Designing a minibinder against KaiA

A single cysteine stood among the leucines, isoleucines and charged residues of this largely helical site on KaiA, a circadian clock protein from Cylindrospermopsis.

Target sequence: MTDGERQELLKKLKLDYGRILLNYFSVDQNLKTTIDQFISTLFCANIPVPQVIEIHMELIDEFSKQLKLEGRSDETLLDYRLTLIDVLANLCEVYRCSTSRIT

Starting binder sequence: SERYKKIILRIGERGFKYEDIIFPILKKNMEESEEEAEGASEEEREEVKKRNKRYRKELEDPFELLRKKVEKIKNQ

Structure prediction before any mutation:
């Protein structure tokens, strides 16, 4: 994978992760499939946990600015931070399953 | 409200299961980044420390919040 291809992938991952954050507590259905696809992309591209946290921190900063402009409460940011925990747990689960399959 | 409670309990079940995996991974990454910066400028070293401090805040604080929320739900 070239550096340009990797940067394009990271842009897509940031957009996809942002959608997950915005919808995790707000939308009832089909988010599981979205999250599973996101996790699969992270795993197949070998995106490490610290880089996922970097993407998350960028989005938290962007969403914080947007919430301030809209005069909305910071409580939504707490929900986004809890969403990170679920995403990381799903990624860890995939790592464990893959390690068990590949001796 | 009931949907929110279910989501919180689900995150807790998964998150606490992998807490002992997530934090060592991050700790190792932070230590390696600081070691790599030992030969770098003071500005680079401080930026690595600032980033690492934020990792702890963006992960440790949410885990503590989650624990409190799960306990509150289970005590109802």
């Amino acid at each position: 994978m070239t550096d340009g291809e990797r940067q394009e992938l990271l842009k897509k991952l940031k957009l996809d992760y942002g959608r997950i954050l915005l919808n995790y507590f707000s939308v009832d259905q089909n988010l599981k499939t979205t999250i599973d696809q996101f996790i699969s992309t992270l795993f197949c591209a070998n995106i490490p946990v610290p880089q996922v946290i970097e993407i998350h921190m960028e989005l938290i900063d962007e969403f914080s600015k947007q919430l301030k402009l809209e005069g909305r409460s910071d409580e939504t940011l707490l929900d986004y931070r809890l969403t990170l925990i679920d995403v990381l747990a799903n990624l860890c689960e995939v790592y464990r399953c893959s390690t068990s399959r590949i001796t | 409200s009931e949907r929110y409670k279910k989501i919180i309990l689900r995150i807790g079940e998964r998150g606490f299961k992998y807490e002992d995996i997530i934090f060592p991974i991050l700790k190792k990454n932070m230590e390696e980044s600081e070691e790599e910066a030992e030969g770098a400028s003071e500005e680079e070293r401080e930026e690595v420390k600032k980033r690492n401090k934020r990792y702890r805040k963006e992960l440790e604080d949410p885990f503590e919040l989650l624990r409190k929320k799960v306990e509150k739900i289970k005590n109802q």

The 76-residue binder laid two helices against the site. Each mutant was built on, and compared with, the best design so far, called the reference. All structures and binding outcomes here were computed predictions, not measurements.

1. Against the reference, initially the starting design, Asn29Gln and Arg51Met were predicted to make a better binder. On helix 1, Asn29 had touched only target Pro50; the longer glutamine also reached Pro48 and hydrogen-bonded to the Val49 backbone. Met51, on helix 2, merely grazed target Glu54 and Met57, where arginine had made no lasting contact. Glutamine's reach seemed the likelier cause, though neither edit was tested alone. Both were carried forward.

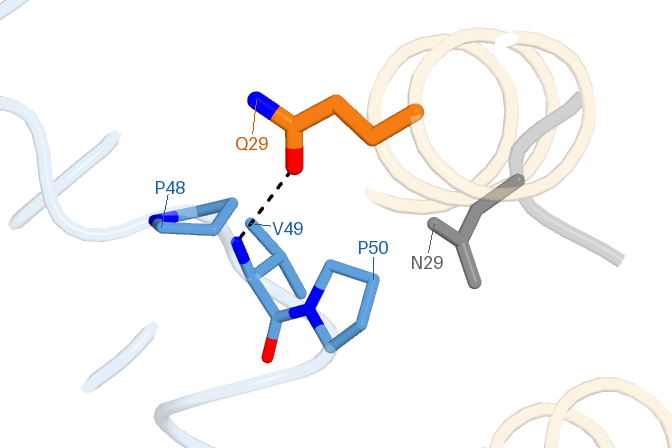
Asn29Gln beside target Pro48, Val49 and Pro50, with the old side chain gray, the new one orange and target residues blue. Here and below, any dashes link polar atoms that lie close in one sampled model; a bond that most other predictions lack is treated as absent in the text.

2. The affinity prediction for Tyr18Leu with Leu26Trp was a steep decline from the reference. On helix 1, Tyr18 had lain against target Ala89, Cys92 and Glu93 and hydrogen-bonded to Glu93 and Arg96; leucine kept only Ala89. Trp26 lost leucine's hold on target Val49, Pro50 and Ile53. Either loss could have been responsible.

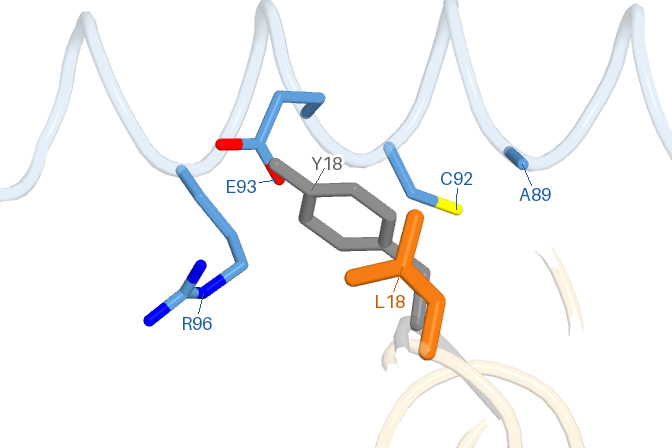
Tyr18Leu beside target Ala89, Cys92, Glu93 and Arg96.

3. Glu58Gly and Leu59Phe, on helix 2, were expected to lower affinity greatly. Glycine gave up glutamate's packing against target Ile53 and Met57, while Phe59 met target Leu88 as leucine had. Glycine also tends to destabilize helices, which may have added to the cost.

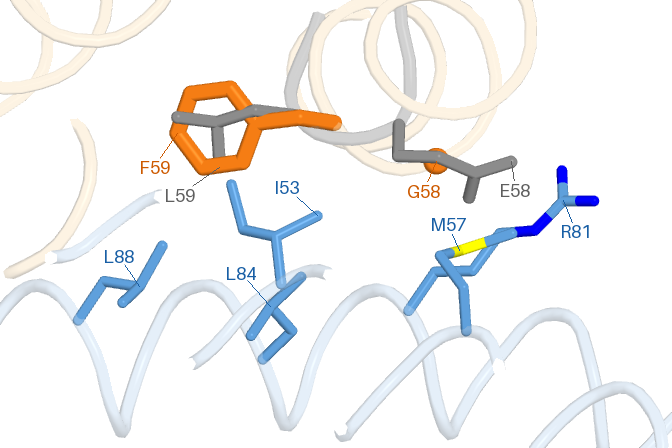
Leu59Phe and Glu58Gly with target Ile53, Met57, Arg81, Leu84 and Leu88.

4. Following Gly15Ile and Tyr55Thr, the modelled complex was much less stable. Ile15, on helix 1, pressed against target Ile85 and Ala89, which glycine had only brushed. On helix 2, Thr55 retained target Pro50 and Ile53 but lost tyrosine's contact with Met57 and its hydrogen bond to Glu54. Threonine was probably too short, although isoleucine might also have crowded the interface.

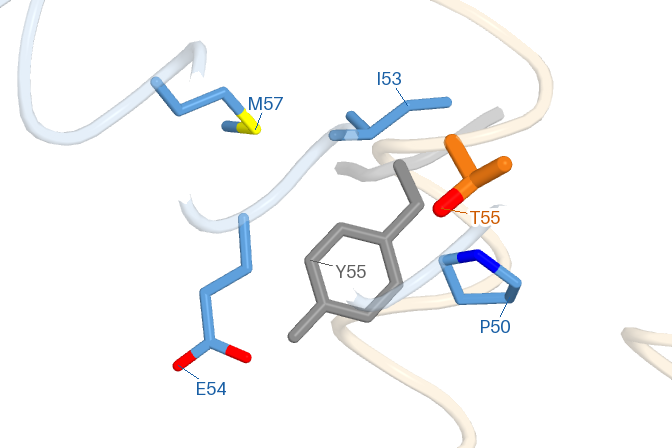
Tyr55Thr beside target Pro50, Ile53, Glu54 and Met57.

5. In predicted binding, Ile11Leu with Leu59Lys was a long step backward. Leu11, on helix 1, kept target Leu82 and Ile85 but exchanged Tyr24 for Asp86. Lys59 lost target Leu88, plausibly because a charged side chain suited that nonpolar surface poorly. The binder shifted, and its Tyr4 let go of target Asp79.

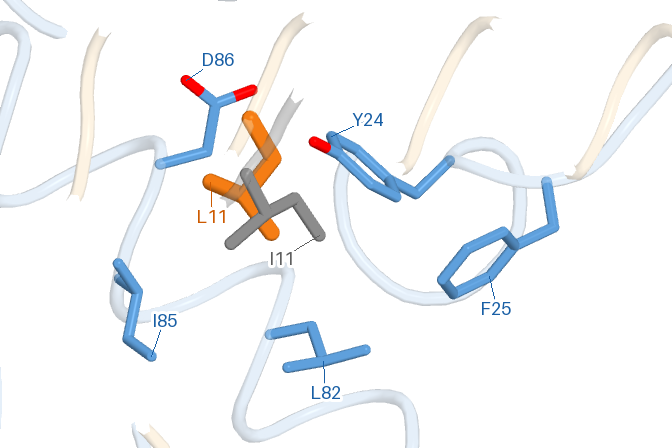
Ile11Leu with target Tyr24, Phe25, Leu82, Ile85 and Asp86.

6. Met51Ser with Leu59Tyr was flagged for a large predicted loss of affinity. Serine gave up methionine's faint contacts, while Tyr59 lay against target Arg81 instead of Leu88, and the binder again shifted. Phenylalanine, lysine and tyrosine at binder position 59 had all accompanied large losses, suggesting a preference for a compact aliphatic residue, though each came with another edit.

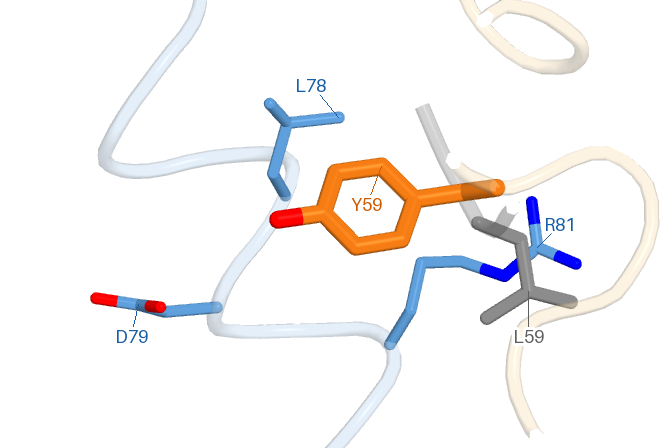
Leu59Tyr near target Leu78, Asp79 and Arg81, with the old binder laid onto the new pose.

7. Against the reference, Tyr18Trp and Glu58Ile were predicted to make a poorer binder. Ile58 preserved the packing on target Ile53 and Met57, but Trp18 made no lasting contact, abandoning the stretch from target Ala89 to Arg96. Like leucine, tryptophan lacked the hydroxyl that probably suited tyrosine to those charged neighbours.

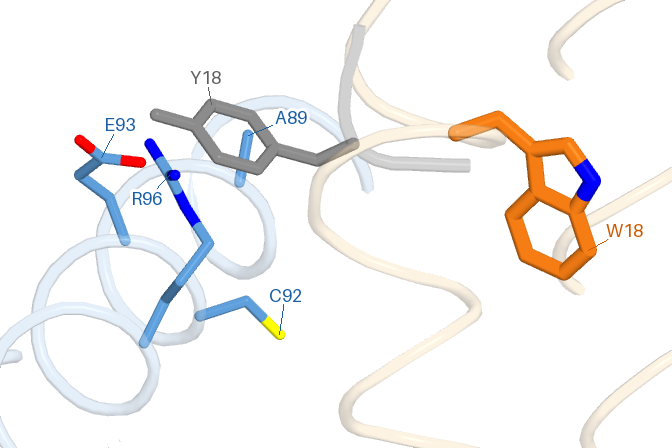
Tyr18Trp beside target Ala89, Cys92, Glu93 and Arg96.

8. The affinity prediction for Leu26Glu with Tyr55Phe was a sharp decline. Glu26 only skimmed target Val49 and Ile53 and lost Pro50, as might be expected of a charge on a hydrophobic patch. Phe55 kept tyrosine's packing but could not hydrogen-bond to target Glu54. Their shares of the loss could not be separated.

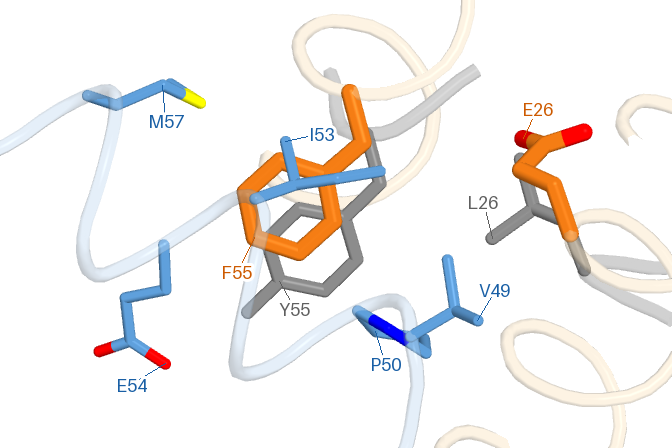
Tyr55Phe and Leu26Glu with target Val49, Pro50, Ile53, Glu54 and Met57.

9. Ile11Val and Pro62Ser were expected to raise affinity. Val11 held target Leu82 and Ile85 while releasing Tyr24, and Ser62, on helix 2, touched target Arg81 and Ile85 as proline had. Binder Arg10 replaced Arg14 in a salt bridge with target Asp86. These contacts did not clearly explain the gain; smaller or more adaptable residues may have let the helices settle. Both edits entered the reference.

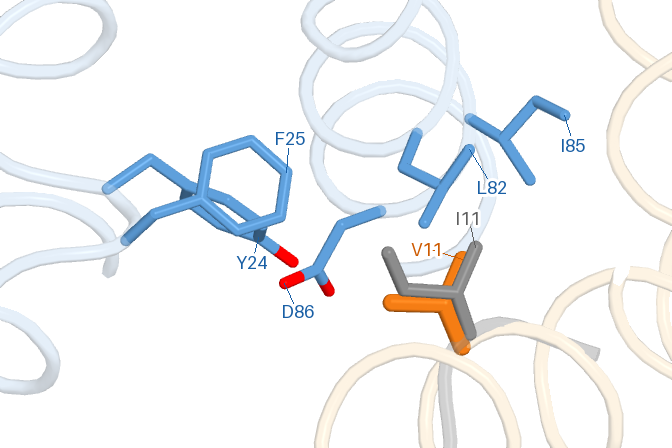
Ile11Val with target Tyr24, Phe25, Leu82, Ile85 and Asp86.

10. Following Tyr4His and Gln29Val, the modelled complex was far less stable. His4, early in helix 1, kept target Phe25 and the hydrogen bond to Asp79, but no longer packed against Asp79. Val29 retained only target Pro50, losing Pro48 and the Val49 backbone bond. This fitted a need for a long, polar side chain at binder position 29, though histidine may have contributed.

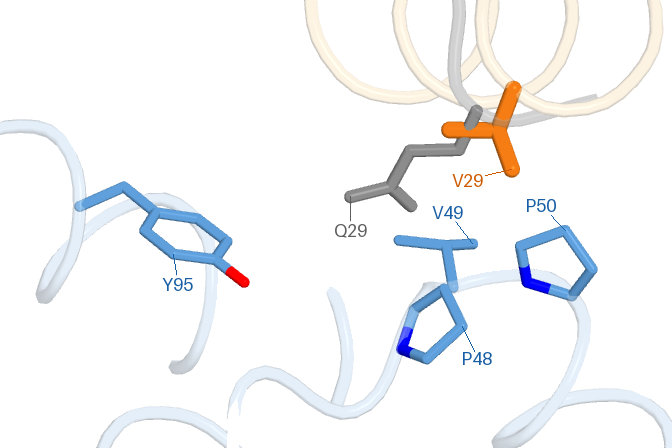
Gln29Val with target Pro48, Val49, Pro50 and Tyr95.

11. In predicted binding, Arg3His with Leu26Phe was neither a gain nor a loss, so the reference stayed. Arg3 had rested on Val27 in a target loop; histidine added packing and a backbone hydrogen bond at Ser26. Phe26 covered target Val49, Pro50 and Ile53 as leucine had. That patch apparently accepted a ring, provided it was smaller than tryptophan's.

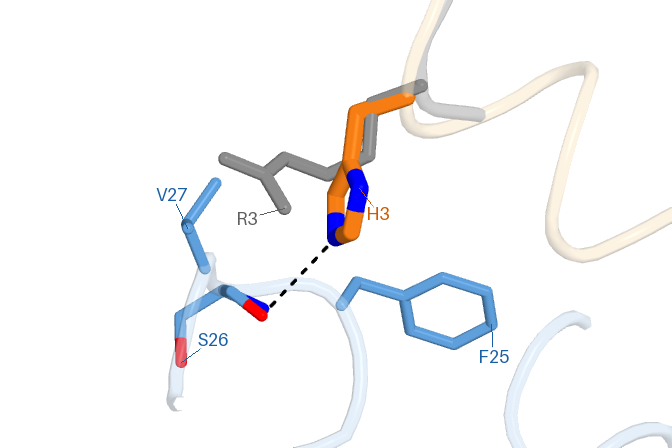
Arg3His beside target Phe25, Ser26 and Val27.

12. Arg3Tyr with Ile25Ala was flagged as making little predicted difference to affinity, and was not adopted. Tyr3 kept target Val27 and added packing and a backbone hydrogen bond at Ser26. Ala25, on helix 1, lost isoleucine's contacts with target Cys92 and Tyr95 and barely reached Val49. Either both positions mattered little or the effects cancelled.

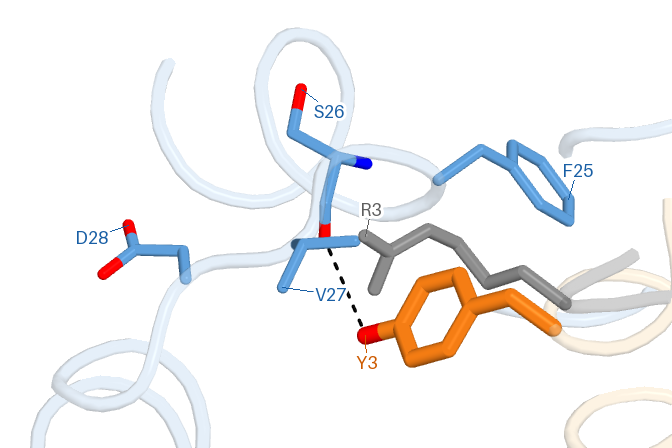
Arg3Tyr beside target Phe25, Ser26, Val27 and Asp28.

13. Against the reference, Ser62Ala and Leu66Val were predicted to leave binding about unchanged, and were not kept. Ala62 still touched target Arg81 and Ile85, and Val66, further along helix 2, still met target Leu82 and Ile85. Serine's hydroxyl therefore seemed dispensable.

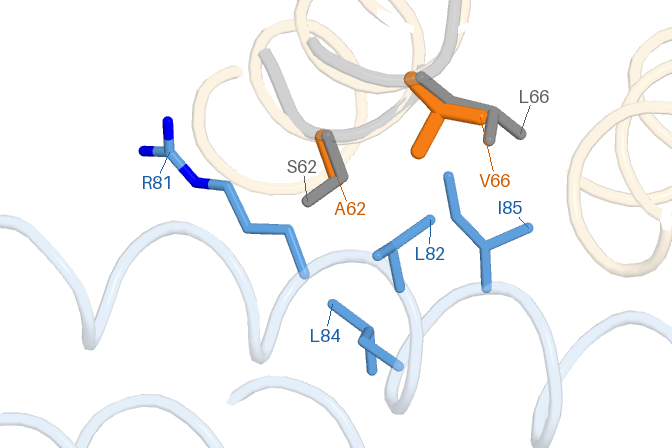
Ser62Ala and Leu66Val with target Arg81, Leu82, Leu84 and Ile85.

14. The affinity prediction for Ile25Met with Ser62Gln was a large decline. Met25 kept target Tyr95 but traded Cys92 for Val49. Gln62 added target Leu84 and a hydrogen bond to the Arg81 backbone, yet binder Ile8 and Val11 both lost target Leu82. The longer residue at position 62 may have propped the binder away from that surface.

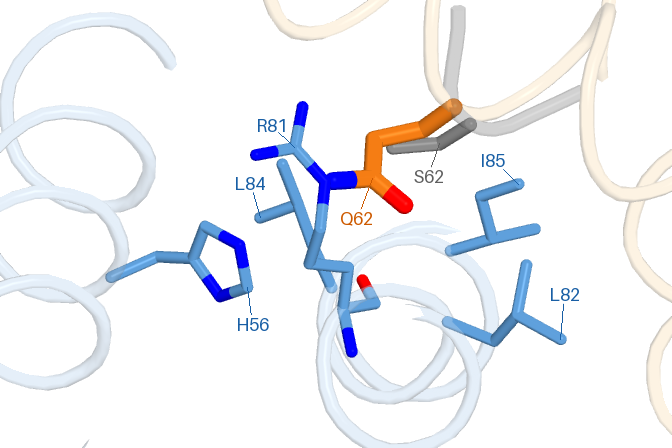
Ser62Gln with target His56, Arg81, Leu82, Leu84 and Ile85.

15. Ile21Trp and Gln29Met were expected to lower affinity. On helix 1, Trp21 lay against target Cys92, Tyr95 and Arg96, where isoleucine had made only glancing contact. Met29 packed along target Pro48, Val49 and Pro50 but, like valine, could not donate the backbone hydrogen bond. Extra packing apparently did not replace that bond, unless tryptophan's bulk was itself the problem.

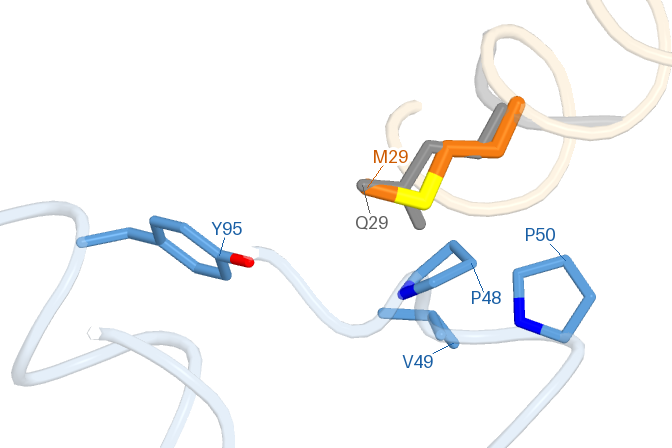
Gln29Met with target Pro48, Val49, Pro50 and Tyr95.

16. Following Arg3Tyr and Ser62Glu, the modelled complex was less stable. Tyr3 repeated its earlier loop contacts. Glu62 gained a salt bridge with target Arg81, a hydrogen bond to His56 and packing on Leu84, but binder Ile8 and Val11 again lost target Leu82. Since Tyr3 had been tolerated before, glutamate was the likelier cause: attractive new contacts seemed to disturb the fit elsewhere.

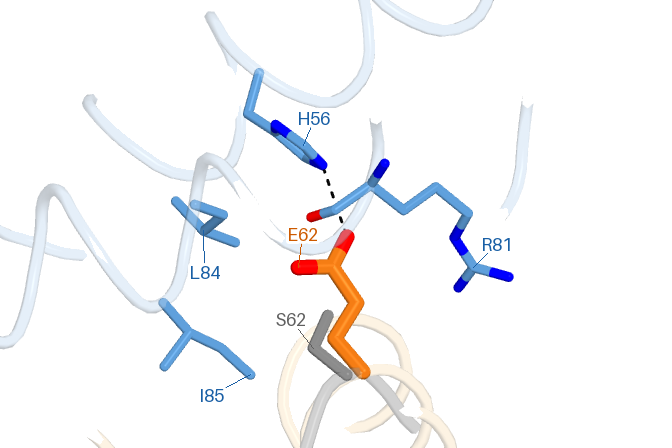
Ser62Glu with target His56, Arg81, Leu84 and Ile85.

17. In predicted binding, Met30Leu with Glu46Lys was about level with the reference, and was not adopted. Leu30, on helix 1, settled against target Pro50, which methionine had only grazed. Position 46, on helix 2, made no lasting target contact with either charge, which probably explained why the reversal mattered little.

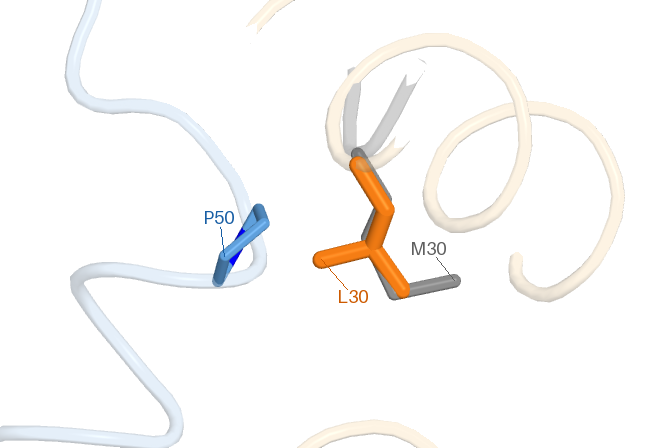
Met30Leu beside target Pro50.

The best design overall was mutant 9, carrying Ile11Val, Asn29Gln, Arg51Met and Pro62Ser. It was predicted to bind better than the starting design, and its interface was modelled with confidence.

Final binder sequence: SERYKKIILRVGERGFKYEDIIFPILKKQMEESEEEAEGASEEEREEVKKMNKRYRKELEDSFELLRKKVEKIKNQ

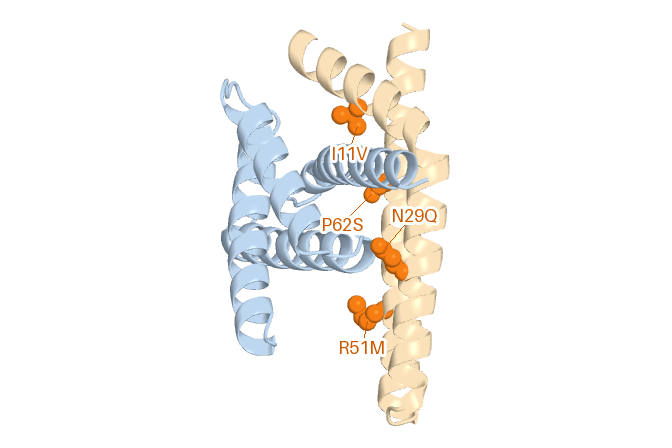
The final complex, with the target pale blue, the binder pale orange and side chains that differ from the start as orange spheres.

The predictions favored a nonpolar core edged by well-placed hydrogen bonds, although paired edits left each position's role an inference. In the binder, that meant valine or isoleucine at 11 against target Leu82 and Ile85, leucine or phenylalanine at 26 against target Val49, Pro50 and Ile53, and leucine at 59 near target Ile53 and Leu88. The favored hydrogen-bonding residues were binder Tyr18 for target Glu93 and Arg96, binder Tyr55 for target Glu54, and binder Gln29 for the target's Val49 backbone. Binder position 62 did best with serine or alanine against target Arg81 and Ile85, while positions 3, 30, 46 and 66 tolerated the changes tried.

The predictions argued against charges at binder positions 26 and 59, tryptophan at 18 or 26, aromatic rings at 59, and removing the hydrogen-bonding groups at 18, 29 and 55. They also disfavored long side chains at 62, even ones that made more contacts.